# Interface mutations in a minibinder against CBU_1416

The binder covered the C-terminal strand and neighbouring loops of CBU_1416, an uncharacterized helix-turn-helix transcriptional regulator from Coxiella burnetii.

Target sequence: MASLSSNLKTLMTSVHINASELARRTGIAQPIIHRLSTGQNTNPKLATIKPIARYFMVNISQLIGEEPLPSDQSPQITGNYRAWNRVPLISWKDATSWPEALPHYQTSDEVMYISTDANVSKLAYGLIIQGCAMEPLFPNGTTIIVEPERKPKDRDFVVVRLQGEPEARLRQIITEGNDRYLKSLNPELEKLEVARLAQEDQFLGVMAQAKVDFLR

Starting binder, 74 residues: DTPRERRLNRLAAENLAIALRKVDLFAEAYGVPRSDVDVDVNIRRGEDGVRVTVTGIVTDDDGDEYKTNVFVQN

Predicted starting complex, target first:
Amino acid sequence: MASLSSNLKTLMTSVHINASELARRTGIAQPIIHRLSTGQNTNPKLATIKPIARYFMVNISQLIGEEPLPSDQSPQITGNYRAWNRVPLISWKDATSWPEALPHYQTSDEVMYISTDANVSKLAYGLIIQGCAMEPLFPNGTTIIVEPERKPKDRDFVVVRLQGEPEARLRQIITEGNDRYLKSLNPELEKLEVARLAQEDQFLGVMAQAKVDFLR
Amino acid sequence: DTPRERRLNRLAAENLAIALRKVDLFAEAYGVPRSDVDVDVNIRRGEDGVRVTVTGIVTDDDGDEYKTNVFVQN
């Protein structure tokens, strides 16, 4: 009774990704994945199906519904079920004008969204980490979910725009007495240093979730 | 066991070790004991590889949750 579309939704839910995230990981265009997941394409090419099946570690007959999915791929119906929310994937520049940029994202058909089960407000947004400053914990390509309404606490990872910089960045807050400092994590950068948070630096939210993908 | 099964078991162990080391780093970054991180592990074996998914959750005294999802796959 399972279909390709229902199986694809189940698999995407089981690893907490949406069509845009799957597109990045498989190399398949997001509109193609969207049409598969909504049932608008029930007869896709093998070249489309194989990378998806490989990504989810299932065989093609399981994906298309000719065999059942592995039992550990099905979502729990009871206490493990959560309402999934979507947050817009935005640029590090647009984070500096958030939430003012939010209505543009809500009205655009070209915006990618990231799935989250984190407890976040409607103002939450997603970013993709660029660079190595937060290695080894959050390497380049890590997807983060940021909550702007959460107050920053000691050791939180925060999105911040430093005075004079055009784009935001991710840093860890370290509190010492009455002072707050911003720290990167990568010891191999000479700039693994603690920089005092200035009054003119702009706080843009607390990271509530990080999705770290290691393809070996 | 077969050579394929031995290889997949070795990959599972390697991928799990990598994922759990990231959870250790996550706990260290937040300054909490590793035992305070709520961890869920899922291991999925495919034809030629293994995906390990580890979810770590820390809840602070204010009830705020901090989540990490670590996916290791070959």

The binder's third strand paired with the target backbone from Ala208 to Arg216. Its helix lay against target Pro136, Phe157, Phe214 and Arg216, and a cluster of its aspartates met target Lys153.

All structures and effects on binding were computational predictions, not measurements. Each round was compared with the best design up to that point, called the reference.

## The binder's strands

In round 1, applying Lys67Ile and Phe71Ile left predicted binding flat. Binder residue 67 gave up its salt bridge and hydrogen bond to target Asp117 but no longer placed a positive charge beside target Arg82, changes that may have offset each other. Binder Ile71 touched target Val15 instead of Asp213. Neither mutation was kept.

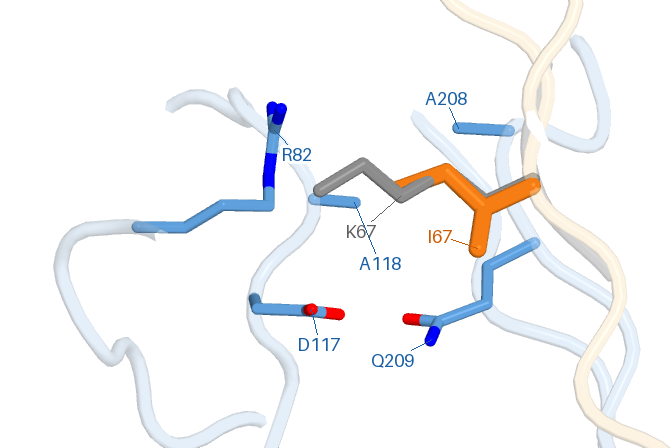
Lys67Ile near target Arg82, Asp117 and Gln209, with the old side chain gray, the new one orange and target residues blue. These views use one predicted model apiece and draw its polar contacts as dashes; a bond that most other predictions lack is treated as absent in the text.

Round 2 examined Arg44Thr with Val70Met, and the prediction was reduced binding. Binder Thr44 still touched target Met57 but lacked the salt bridge to Asp72, while binder residue 70 moved from target Phe214 to Val212. Either loss could have mattered, and the pair was dropped.

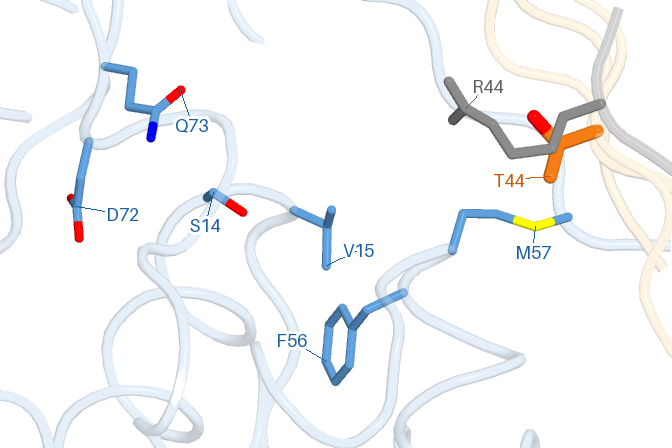
Arg44Thr near target Met57, Asp72 and Gln73.

In round 3, the binder carrying Asn42Glu and Lys67Ile slightly outperformed the reference in predicted binding. Binder Ile67 retained the backbone pairing and rested on target Ala118 and Gln209, without the like charge near Arg82. Isoleucine also suits strands, although its contribution was not isolated. Binder residue 42 only grazed the target before and after. Both mutations entered the reference.

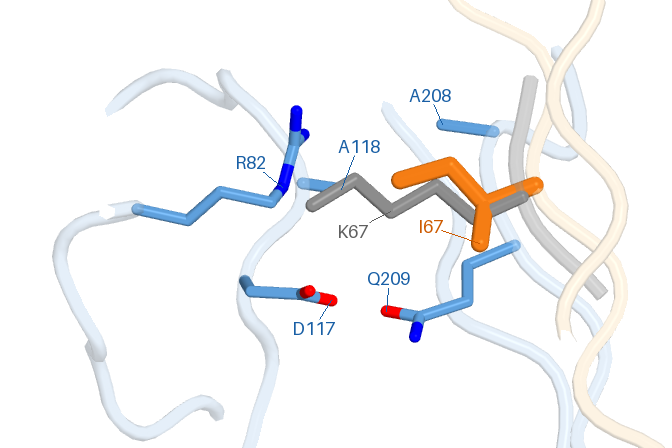
Lys67Ile near target Arg82, Ala118 and Gln209.

With Arg44His and Phe71Met in round 4, the target was expected to be held about equally tightly. Binder His44 barely reached target Gln73, where arginine had rested. Binder Met71 lost contact with target Arg25 but retained Asp213 and the backbone pairing, suggesting that the lost contacts were minor. The reference stood.

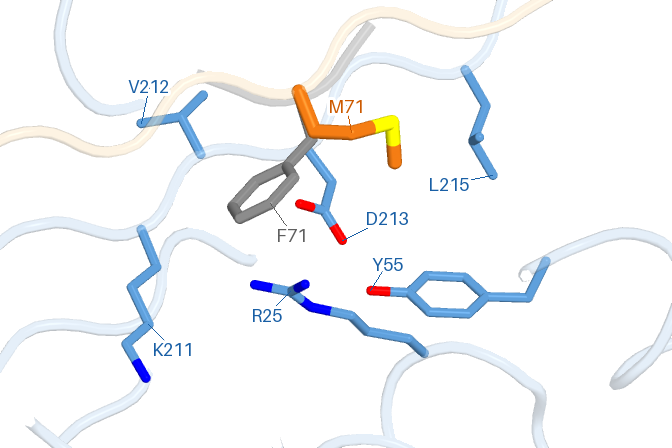
Phe71Met near target Arg25 and Asp213.

In round 5, Phe71Thr and Val72Ala kept modelled binding steady and were not retained. Binder residue 71 lost target Arg25 and Asp213, and binder residue 72 lost target Arg216 while keeping Phe214. The backbone hydrogen bonds survived, which may explain why smaller side chains were tolerated.

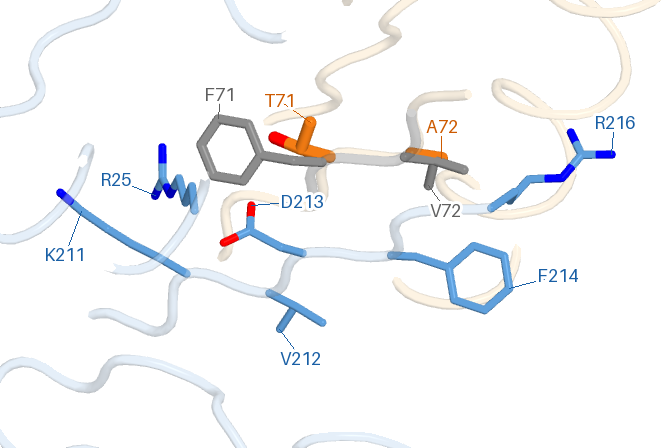
Phe71Thr and Val72Ala near target Asp213, Phe214 and Arg216.

## The helix and the polar flanks

The Leu25Ile and Gly49Phe variant of round 6 was predicted to be a far worse binder than the reference. Binder Leu25 had rested on target Pro136, and binder Gly49 had grazed target Met57. The variant could not be placed reliably, so its contacts offered no explanation. A β-branched residue in a helix and the loss of a loop glycine can each strain a fold.

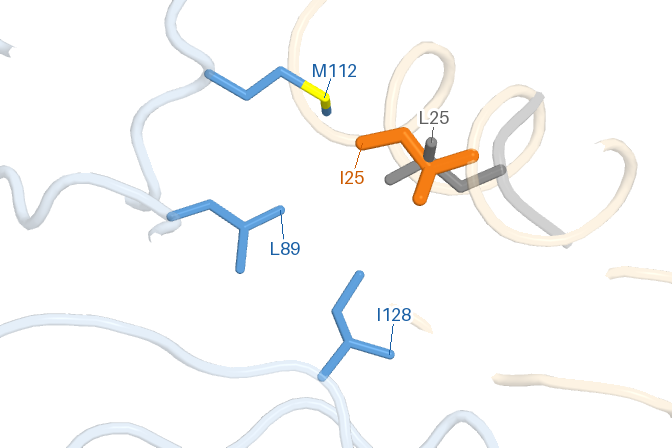
Leu25Ile with target Leu89, Met112 and Ile128, the old binder overlaid on the new pose.

When Glu28Leu and Asp64Gln were applied in round 7, computed binding stayed level. Binder residue 28 remained at the fringe of target Arg155. Binder Gln64 replaced salt bridges to target Arg150 and Lys153 with a hydrogen bond to Arg150, so a neutral polar group appeared adequate. The reference was unchanged.

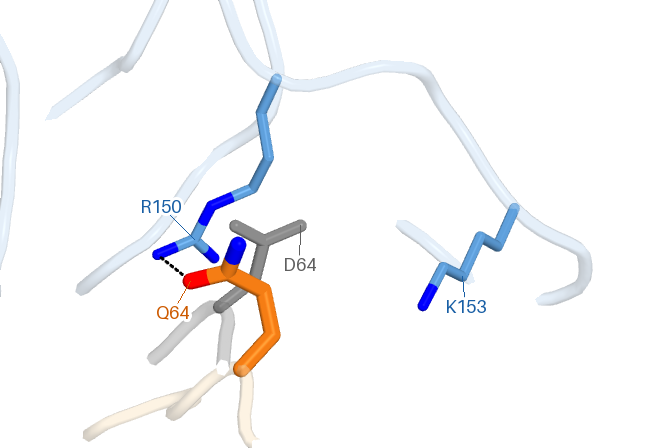
Asp64Gln near target Arg150 and Lys153.

Round 8 tested Arg51Met alone, and the prediction was slightly reduced binding. Methionine lay against target Met57 but could not supply arginine's hydrogen bond to the target Tyr55 backbone. That bond had also vanished in round 7 without a net cost, so it was an incomplete explanation. Arginine was retained.

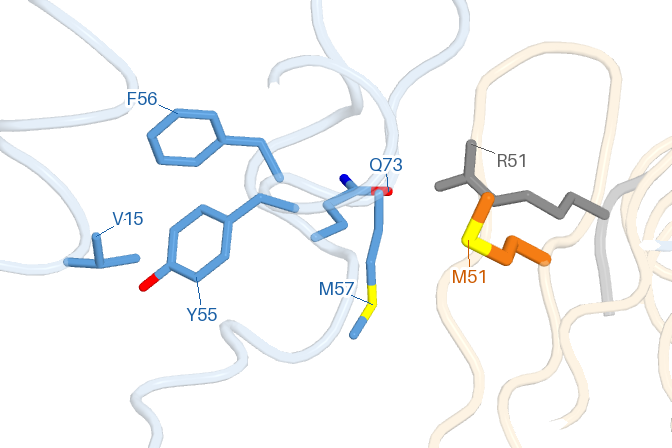
Arg51Met near target Tyr55, Phe56 and Met57.

In round 9, the binder carrying Glu65Thr matched the reference in predicted binding and was not adopted. A salt bridge to target Arg82 gave way to hydrogen bonds with target Asn119, while the backbone bond to Arg150 persisted. The exchange appeared roughly even.

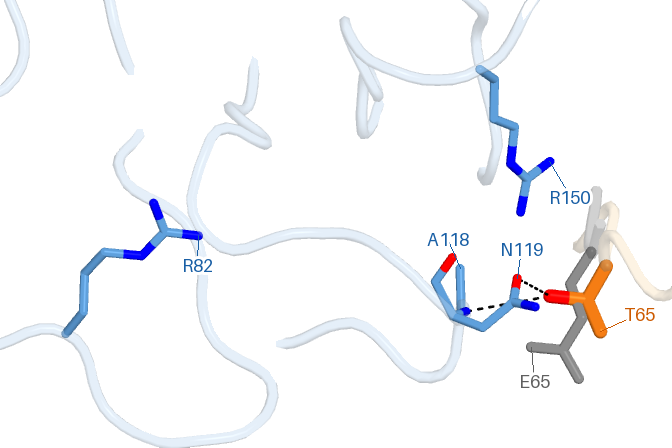
Glu65Thr near target Arg82, Asn119 and Arg150.

## The target's C-terminal strand and the binder's sheet

With Asn15Gln and Ile18Trp in round 10, the target was expected to be held more weakly. Binder Trp18 reached target Phe214 as well as Arg216, but Arg216 lost its hydrogen bond from binder residue 15 and its salt bridge with binder Glu14. The added bulk may have disturbed these polar contacts, and the pair was discarded.

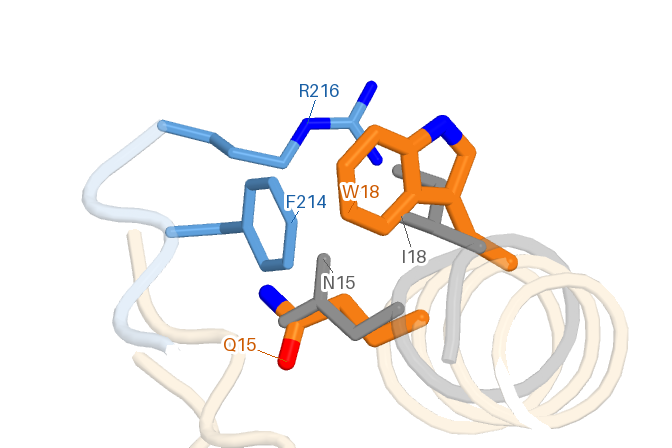
Ile18Trp and Asn15Gln near target Phe214 and Arg216.

In round 11, Arg51Tyr and Phe71Tyr lowered modelled binding. Binder Tyr51 exchanged the bond to target Tyr55 for packing against Leu46 and Ile60. Binder Tyr71 kept its backbone pairing but lost target Arg25, and binder Glu65 lost its salt bridge. The cost could not be assigned to either mutation, and neither was kept.

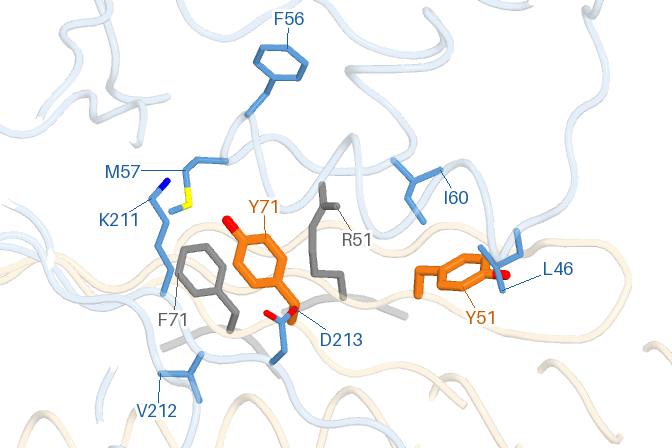
Phe71Tyr and Arg51Tyr with target Leu46, Ile60 and Asp213.

The Lys22Val and Arg51Trp variant of round 12 was predicted to bind about as well as the reference, which stayed in place. Binder Val22 still touched target Phe214 but could not hydrogen-bond to Pro136. Binder Trp51 left target Tyr55 for Met1. New polar contacts near the target's N-terminus may have compensated.

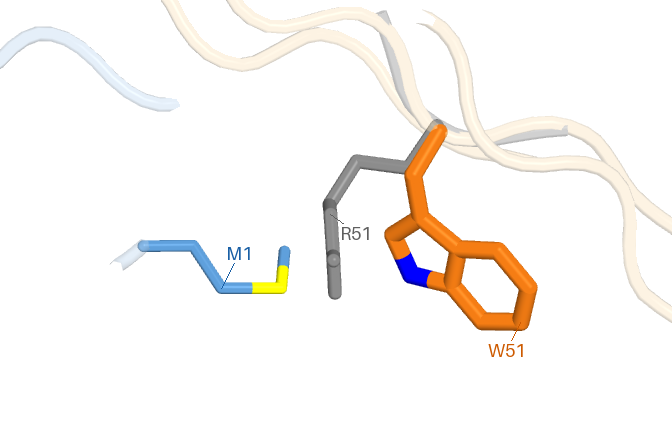
Arg51Trp with target Met1, the old binder overlaid on the new pose.

When Asn69Tyr and Phe71Glu were applied in round 13, computed binding went down. Binder Tyr69 lost the hydrogen bond to target Gln209. Binder Glu71 gained a salt bridge with target Arg25 but sat near the similarly charged Asp213. Repulsion or the bulkier tyrosine may have been responsible, and both mutations were dropped.

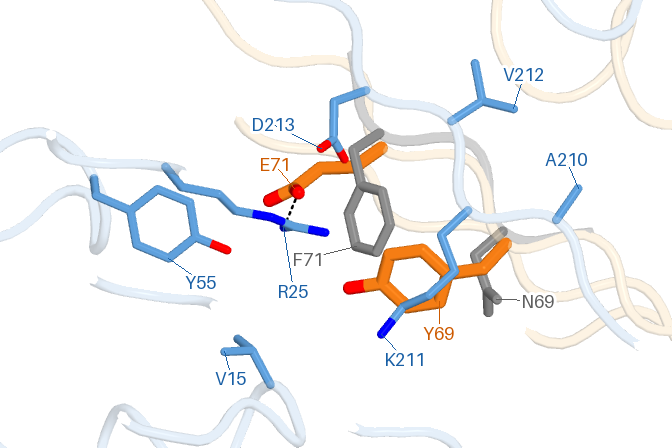
Phe71Glu and Asn69Tyr near target Arg25, Lys211 and Asp213.

Round 14 examined Arg44Asn with Arg51Trp, and the prediction was essentially unchanged binding. The binder shifted, its residue 44 leaving target Gln73 to hydrogen-bond with Glu66, and its residue 51 leaving target Tyr55 for Asn43, Pro44 and Ile64. These new contacts brought no net advantage, so the reference stood.

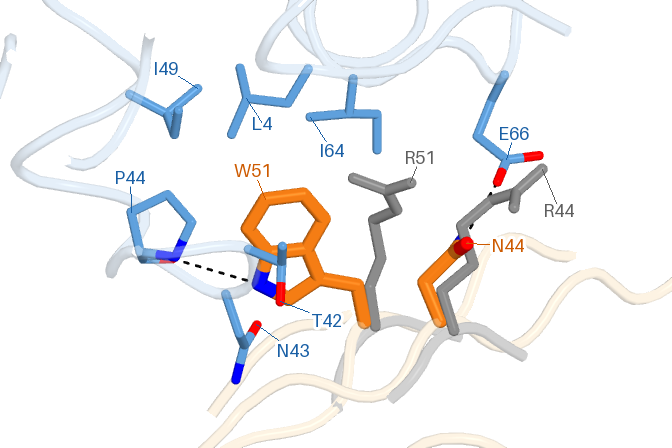
Arg51Trp and Arg44Asn with target Asn43, Pro44, Ile64 and Glu66, the old binder overlaid on the new pose.

## The target's Pro136 loop and adjoining strand

In round 15, Lys22Gln slightly raised predicted binding and was carried forward. Lysine had hydrogen-bonded to the backbone of target Pro136. Glutamine bonded to the backbones of both Pro136 and Leu137, and touched target Val212 as well as Phe214. Its amide, able to donate and accept hydrogen bonds, probably suited this loop better.

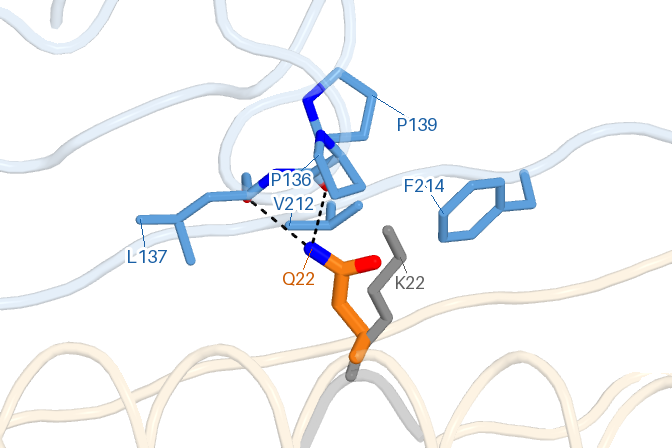
Lys22Gln near target Pro136, Leu137 and Phe214.

With Thr68Leu and Asn69Ile in round 16, the target was expected to be held more tightly. Binder Ile69 gave up the hydrogen bond to target Gln209 but packed against His16, Gln209 and Lys211, with backbone pairing intact. Binder Leu68, like the threonine before it, made only glancing contact. Added nonpolar packing plausibly helped, though neither mutation was tested alone. Both entered the reference.

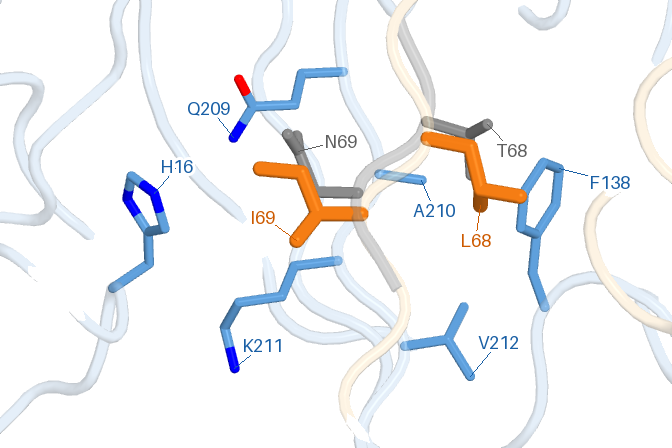
Asn69Ile and Thr68Leu near target His16, Phe138, Gln209 and Lys211.

In round 17, Gln22Glu and Gln73Ile sharply lowered modelled binding and were rejected. Binder Gln22 had hydrogen-bonded to the target backbone at Pro136 and Leu137, and binder Gln73 at Tyr55. Neither replacement side chain normally donates hydrogen bonds, but without a reliable placement of the variant this explanation remained tentative.

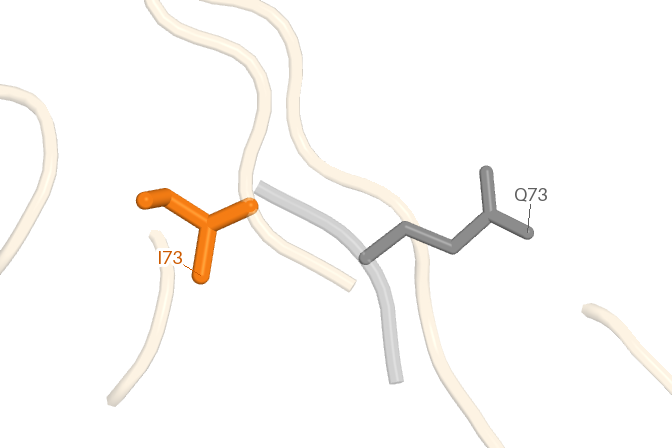
Gln73Ile, the old binder overlaid on the new pose, with no target residue near enough to draw.

## The whole interface

The best design was that of round 16, carrying Lys22Gln, Asn42Glu, Lys67Ile, Thr68Leu and Asn69Ile. Its interface was modelled with confidence, and its predicted binding was far better than that of the starting binder.

Final sequence: DTPRERRLNRLAAENLAIALRQVDLFAEAYGVPRSDVDVDVEIRRGEDGVRVTVTGIVTDDDGDEYILIVFVQN

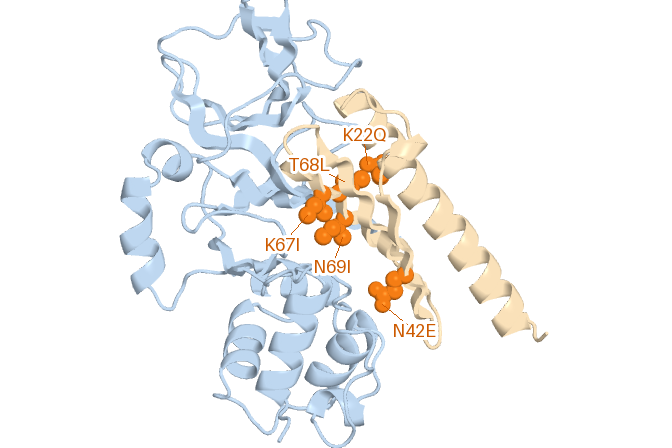
The final complex, with the target pale blue, the binder pale orange and side chains that differ from the start as orange spheres.

The predictions favored a binder strand whose positions 67, 69, 71 and 73 paired with the target backbone, with isoleucine at 67 and 69 and leucine between them. On the helix, they favored glutamine at 22 facing the target's Pro136 loop. The best design also kept binder Leu25 against that loop, Ile18, Val70 and Val72 around target Phe214, Glu14 and Asn15 beside target Arg216, and aspartates near target Lys153. Arginine remained at binder 44 and 51, and glutamine at 73.

Binder positions 64 and 65 tolerated neutral polar residues, and 71 tolerated isoleucine, methionine or threonine. The predictions disfavored Arg51Met slightly, and more plainly the pairs that enlarged residues 15 and 18, put tyrosine or glutamate at 71, or combined Arg44Thr with Val70Met. They weighed most heavily against Leu25Ile with Gly49Phe and against replacing the hydrogen-bond donors at 22 and 73 together.